# Designing a minibinder against a probable chorismate pyruvate-lyase

The target was a probable chorismate pyruvate-lyase from Saccharospirillaceae.

Target sequence: MPDFSQIRAMTWSTGLPLSTLERAWLADPGSLTEKLVAASAGDFKVVLHSEQRHWTSPGKPSPTHHGHDLYWCRDVTLYGCGQPWVQARTMVPAREQRLLQRLRQLGTRPLGAFLFSQPNLQRLRMDYARLESGVARRSWFTLGRQEIILVEVFLPTFFDRL

Starting binder sequence: MFKIEKLFNKYFAELDEAFKKVKTPEEMEALIELGEKKLREIHALHDEELAEIEARGDLEKAKKLKELHEKMGDEFPAKMNKFHAEFQRRQNQ

The predicted pose of the binder on its target:
């Protein structure tokens, strides 16, 4: 089970030193899902761990105006070639009922495919942090006025494979 | 004392009293909705109070208000999570 309890306590930075390999993956604003599918040569799988509400925040500095809220959280692991590559949490304010209804219907389908198919998607912020478990990026997206925070922890097994 | 501090303390007491009456999952859901509404009101008051202080140019007071609001950001989720955990404990008896 991924442990996202650290997110609210982490300091996120746009200036985190990244290796060349890390930058190629974490600083790319395109669809991570498409890159992972390609890197896995099609041996790609999403494992859904939980979809539930948490009273929490997306870390500091907050990408949203106030930070702490009741968030719907979707926690997955993205596997490539049978190895856990990325652990991801999607966070959406729980009051966004229409968006949540659409997101709940994803099941094990990749969130990236849904998001990057949306014509009004904007990525407003992307920043980074280092964890004991890996190197992470945090993205703040909007769909119109609706906010989506995505935290993606790239695990050592991902970089070892490359 | 900052206006958001007074409101925060009032709402904490009100949420404590409301939780005492929660018996069913539907009532727990109603408490969650109430907490979400009260948190939005705290955020709105924070924005208003900060804007007033910044308009006066009182940078030190603005810094203190931001620090207080961040502390509330630790305390409010903790309280609501504690209610939920206690409710789940009762349901499992």
């Amino acid at each position: 089970m991924p442990d996202f309890s650290q997110i609210r306590a982490m300091t996120w930075s746009t200036g985190l030193p990244l290796s060349t390999l890390e930058r190629a993956w974490l600083a790319d604003p395109g669809s991570l899902t498409e890159k992972l599918v390609a890197a896995s040569a099609g041996d790609f799988k999403v494992v859904l761990h939980s979809e539930q509400r948490h009273w929490t925040s997306p870390g500091k500095p907050s990408p949203t105006h106030h930070g702490h809220d009741l968030y719907w959280c979707r926690d997955v692991t993205l596997y490539g070639c049978g190895q856990p590559w990325v652990q991801a949490r999607t966070m959406v304010p729980a009051r966004e009922q229409r968006l949540l209804q659409r997101l709940r219907q994803l099941g094990t389908r990749p969130l990236g495919a849904f998001l990057f198919s949306q014509p009004n998607l904007q990525r407003l912020r992307m920043d980074y942090a280092r964890l004991e478990s890996g190197v992470a990026r945090r993205s703040w997206f909007t769909l119109g006025r609706q906010e989506i925070i995505l935290v993606e922890v790239f695990l050592p097994t991902f970089f070892d494979r490359l | 004392m900052f206006k958001i501090e007074k409101l925060f303390n009032k709402y904490f007491a009100e949420l404590d009293e409301a939780f005492k009456k929660v018996k069913t999952p539907e009532e727990m859901e109603a408490l969650i909705e109430l907490g979400e509404k009260k948190l939005r009101e705290i955020h709105a008051l924070h924005d208003e109070e900060l804007a007033e202080i910044e308009a006066r140019g009182d940078l030190e007071k603005a810094k203190k208000l931001k620090e207080l609001h961040e502390k509330m950001g630790d305390e409010f989720p903790a309280k609501m999570n504690k209610f939920h955990a206690e409710f789940q404990r009762r349901q499992n008896q």

All structures and binding effects described here were computed, not observed in experiments.

## Variant 1: E29→D

In the binder's second helix, E29 formed a salt bridge with R53 on a target strand. The E29→D variant was predicted to bind far less tightly than the incumbent, the best design so far, and had no reliable binding mode. Aspartate keeps the charge but is one methylene shorter, so reach probably mattered.

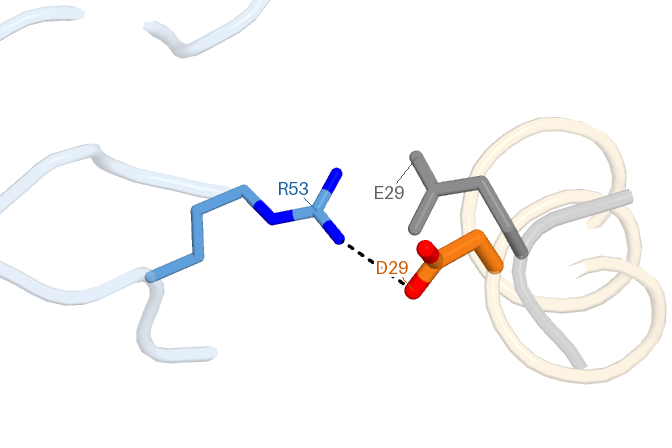
Close-up of E29→D and target R53, with the old side chain gray, the new one orange and target residues blue. Each close-up shows one of several predicted models, with close polar atoms joined by dashes; a bond that most other predictions lack is treated as absent in the text.

## Variant 2: D47→N

Farther along helix 2, D47 hydrogen-bonded to H65 and H66 in a target loop. As a result of D47→N, predicted affinity decreased sharply, and the binder's placement became uncertain. Asparagine is similar in size but neutral, which suggested that the histidines favored a charged acceptor.

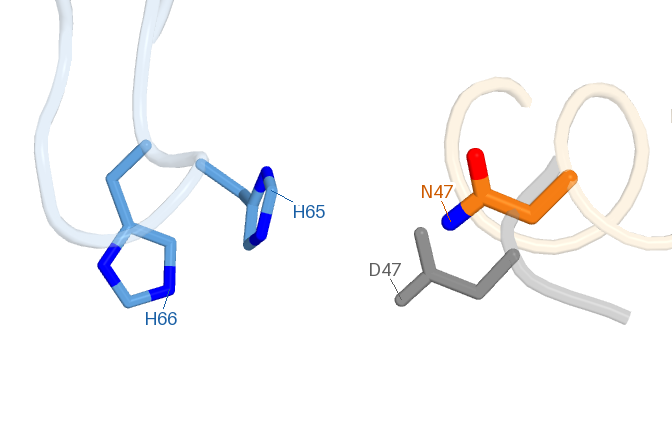
Close-up of D47→N with target H65 and H66.

## Variant 3: I32→Y

I32, in helix 2, packed against target R53. Where I32→Y was made, modelled affinity fell steeply, and no dependable complex emerged. A compact aliphatic group can lie along an arginine's hydrocarbon stem, whereas an aromatic ring may have been too bulky here.

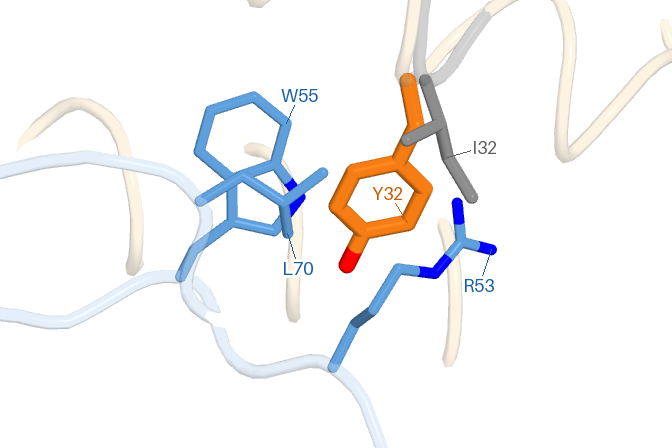
Close-up of I32→Y, laid onto the earlier design's pose, with target R53, W55 and L70.

## Variant 4: H69→N and D74→E

Both changes lay in the binder's third helix, where H69 packed against target H66 and H68, and D74 made no consistent contact. This variant was predicted to bind more tightly than the incumbent and replaced it, so both changes were carried forward.

N69 only grazed target H66, while E74 formed a salt bridge with R8 on a target helix. Binder E36 gained packing on target W55, and binder H46 on target H66. Binder H43 traded its hydrogen bond to the target H68 backbone for one to that side chain, and binder P77 lost its packing there. Glutamate's extra length plausibly brought R8 within reach, although neither change was tested alone.

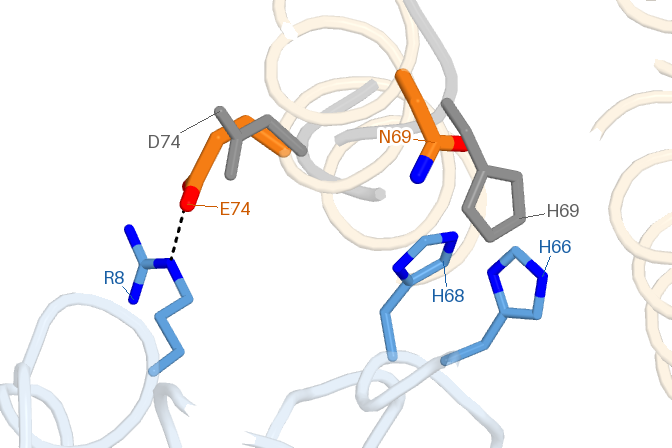
Close-up of H69→N and D74→E with target R8, H66 and H68.

## Variant 5: D47→Y

In the new incumbent, binder D47 hydrogen-bonded to target H66. With D47→Y, computed affinity decreased greatly, leaving no credible docked structure. Tyrosine and asparagine differ widely in size but both lack the charge, which again pointed to a need for the carboxylate.

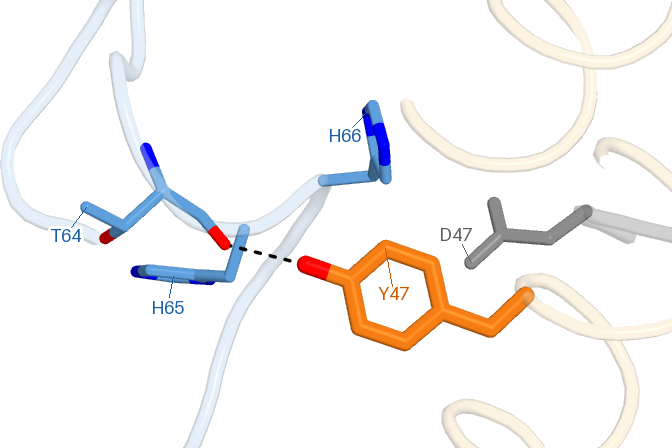
Close-up of D47→Y with target T64, H65 and H66.

## Variant 6: E36→I and R40→E

In helix 2, E36 packed on target W55 and L70 and lay near the similarly charged target D69. Binder R40 likewise sat near a like charge, target R95. Where E36→I and R40→E were made, predicted affinity dropped a long way, and the binding mode was unresolved. Removing two apparent repulsions might have been expected to help, so the contacts did not explain the result.

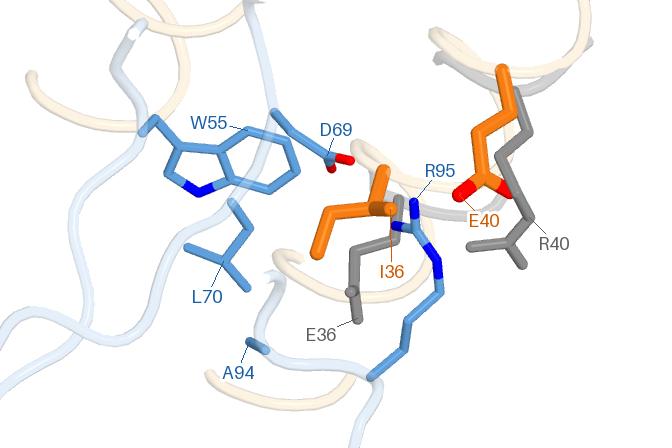
Close-up of E36→I and R40→E, laid onto the earlier design's pose, with target W55, D69, L70 and R95.

## Variant 7: E36→K

This change reversed the charge of binder E36, which touched target W55 and L70 and lay close to target D69. The E36→K variant was expected to bind less tightly than the incumbent.

K36 packed on target W55 and D69 and formed a salt bridge with the latter, but it also approached the positive target R95. The binder shifted: its I32 gained packing on target W55 and L70, and its E33 neared the negative target D69. Binder R40 left target R95, binder H43 lost its packing on target H66, and the bridge from binder E29 to target R53 broke. The new ion pair apparently did not repay these disruptions.

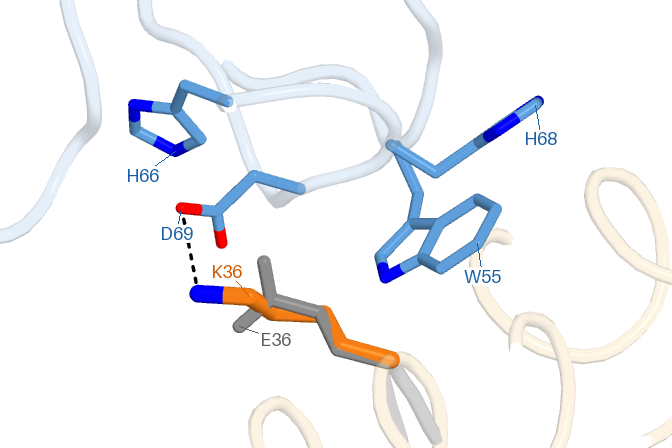
Close-up of E36→K, with the old binder laid onto the new pose, showing target W55, H66, H68 and D69.

## Variant 8: I32→F and R40→W

Two aromatic residues entered helix 2, replacing I32, which rested on target R53, and R40, which lay near target R95. As a result, modelled affinity decreased severely, and the binder found no trustworthy position. Crowding at binder position 32 would fit the earlier tyrosine result, but the tryptophan could also have contributed.

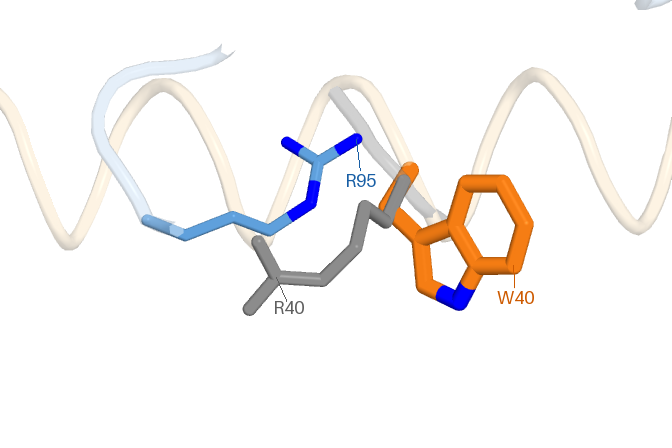
Close-up of R40→W, laid onto the earlier design's pose, with target R95.

## Variant 9: G35→A and N81→R

G35, in helix 2, made only glancing contact with target W55. N81, in helix 3, packed on that tryptophan and hydrogen-bonded to its backbone. Where G35→A and N81→R were made, predicted affinity fell heavily, with no well-defined complex. Both changes added bulk beside target W55, and this variant could not separate their effects.

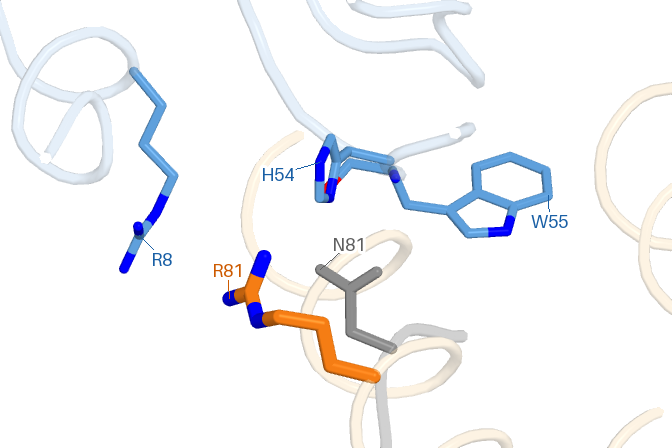
Close-up of N81→R, laid onto the earlier design's pose, with target R8, H54 and W55.

## Variant 10: R40→I and H46→R

In helix 2, R40 neighbored target R95, and H46 packed on target H66. The variant was predicted to bind much less tightly than the incumbent and could not be placed with confidence. Arginine may have packed less well against the target's histidine loop. However, all three replacements of binder R40 had accompanied large losses, always with a second change, so the cause remained open.

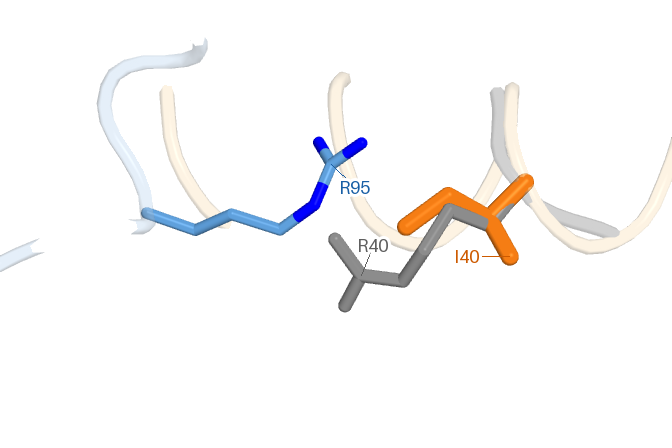
Close-up of R40→I, laid onto the earlier design's pose, with target R95.

## Variant 11: N81→R

Here binder N81, which packed on target W55 and bonded to its backbone, was changed alone. As a result of N81→R, computed affinity decreased drastically, and no reliable arrangement was found. This change was therefore sufficient for a loss like that of variant 9, leaving the effect of G35→A unknown. A short amide probably met the target backbone at a distance that the long arginine could not match.

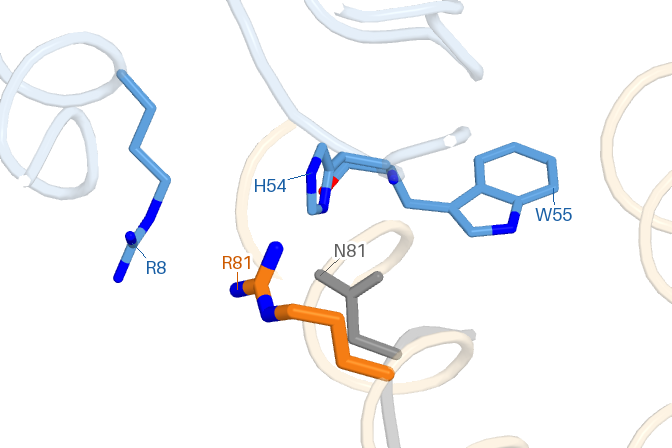
Close-up of N81→R, laid onto the earlier design's pose, with target R8, H54 and W55.

## Variant 12: E29→V and H46→R

These helix 2 changes replaced E29, the salt-bridge partner of target R53, and H46, which lay against target H66. Where both were made, expected affinity dropped steeply, and the docking was uncertain. Valine cannot form an ion pair, which offered one explanation, but H46→R had also appeared in an earlier large loss.

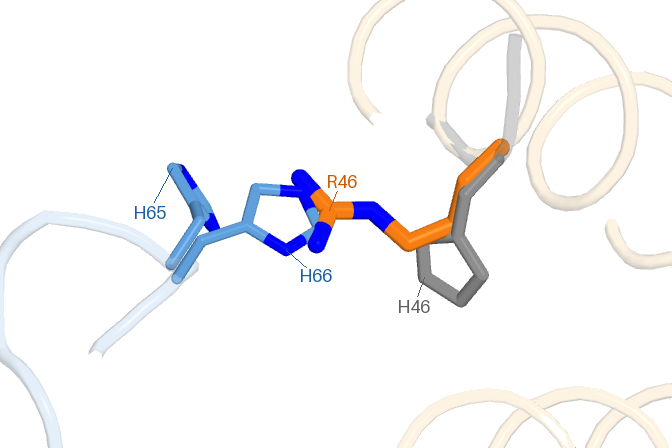
Close-up of H46→R, laid onto the earlier design's pose, with target H65 and H66.

## Variant 13: E36→N and F76→L

E36 in helix 2 and F76 in helix 3 both packed on target W55, and the glutamate also lay by target L70 and D69. The variant was predicted to bind far more weakly than the incumbent, without a convincing binding mode. Both replacements were smaller and may have left the tryptophan poorly covered, though their separate effects were unknown.

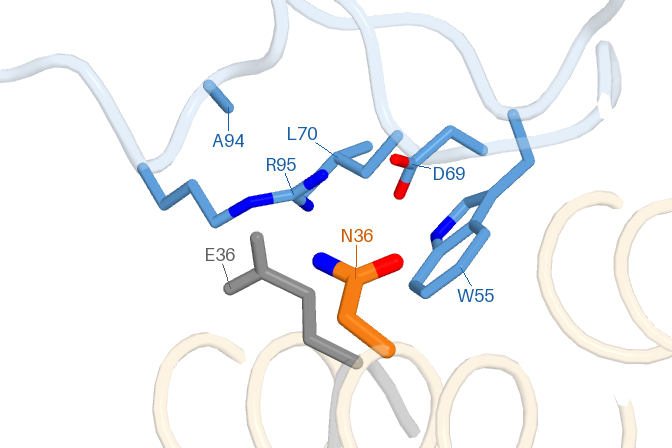
Close-up of E36→N, laid onto the earlier design's pose, with target W55, D69, L70, A94 and R95.

## Variant 14: P77→L

P77, within helix 3, packed on target W55. As a result of P77→L, predicted affinity increased, and this variant became the incumbent.

L77 kept that contact and also reached target T56 and H68. Binder E70 gained packing on target K60, and binder E74 a hydrogen bond to target H68. Meanwhile, binder L39 and H43 lost their packing on target H68, and H43 its hydrogen bond to that side chain. Leucine probably helped by covering more of the target surface. It also restored a backbone NH, which proline lacks, and so may have steadied the helix.

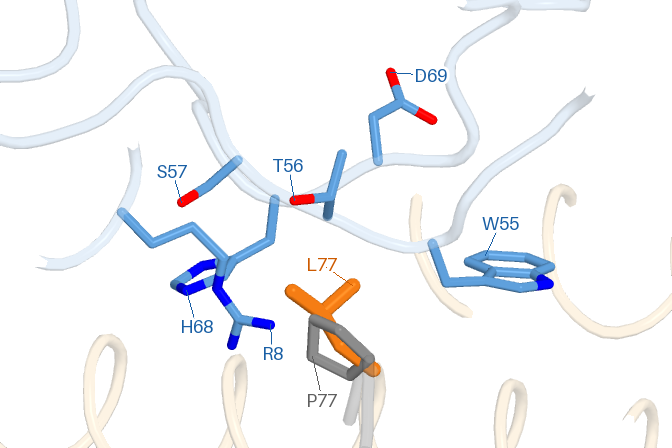
Close-up of P77→L with target R8, W55, T56, S57, H68 and D69.

## Variant 15: E29→G and G73→A

E29 in helix 2 still paired with target R53, while G73 in helix 3 just brushed target H68. Where E29→G and G73→A were made, modelled affinity fell sharply, and the complex was poorly defined. Like aspartate and valine, glycine lacked glutamate's combination of length and charge, although the alanine's added methyl group could also have interfered.

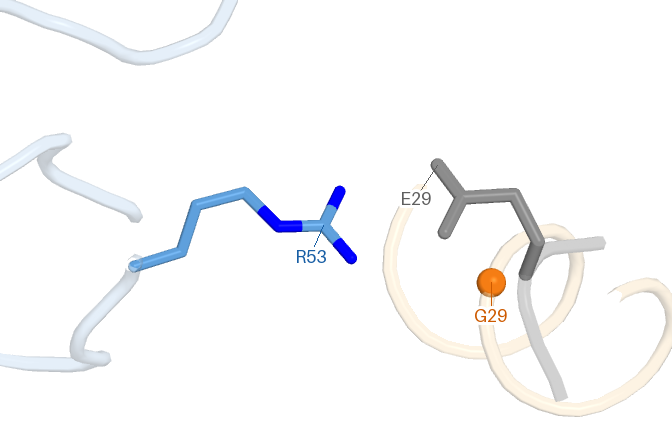
Close-up of E29→G, laid onto the earlier design's pose, with target R53.

## Variant 16: H43→N and N81→V

H43, in helix 2, packed on target H66 and hydrogen-bonded to the target H68 backbone. N81, in helix 3, bonded to the target W55 backbone. This variant was expected to bind much less tightly than the incumbent and had no dependable placement. Valine's side chain cannot hydrogen-bond, and asparagine lacks histidine's ring, so either attachment may have been lost.

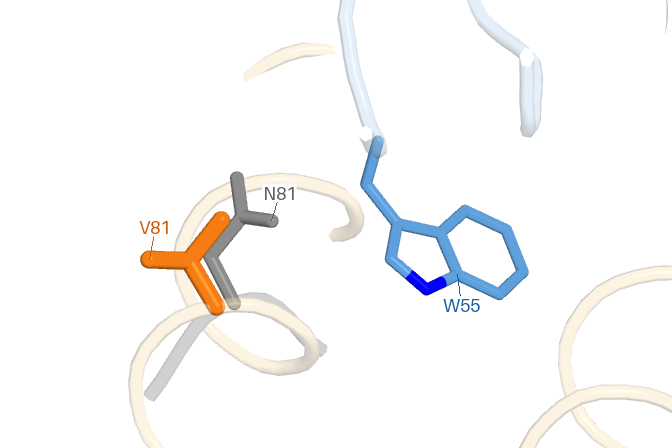
Close-up of N81→V, laid onto the earlier design's pose, with target W55.

## What the predictions favored

The best design was variant 14, carrying H69→N, D74→E and P77→L. It was predicted to bind far better than the starting design, through a confidently modelled interface.

Final binder sequence: MFKIEKLFNKYFAELDEAFKKVKTPEEMEALIELGEKKLREIHALHDEELAEIEARGDLEKAKKLKELNEKMGEEFLAKMNKFHAEFQRRQNQ

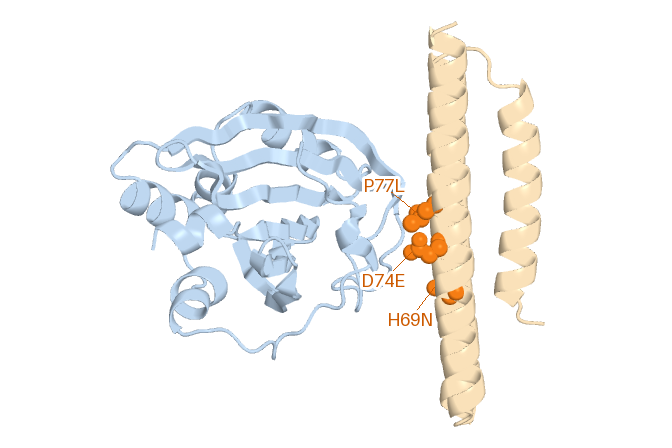
The whole final complex, with the target pale blue, the binder pale orange and side chains that differ from the start as orange spheres.

In helix 2, the predictions favored a full-length glutamate at binder position 29 and a compact aliphatic residue at 32, both against target R53. At the target's histidine loop they favored aspartate at binder position 47, alongside binder H43, whose role was never isolated.

In helix 3, they favored hydrophobic packing on target W55 from binder F76, L77 and M80, with the most direct evidence for leucine at 77, and a short amide at 81 to meet the target backbone. Binder E74 and E70 added salt bridges to target R8 and K60.

The predictions argued against shortening binder E29, neutralizing binder D47, or placing an aromatic ring at position 32 or arginine at 81. They also discouraged changing binder E36 or R40 merely because a like charge lay nearby, since every variant that altered either was predicted to bind less well.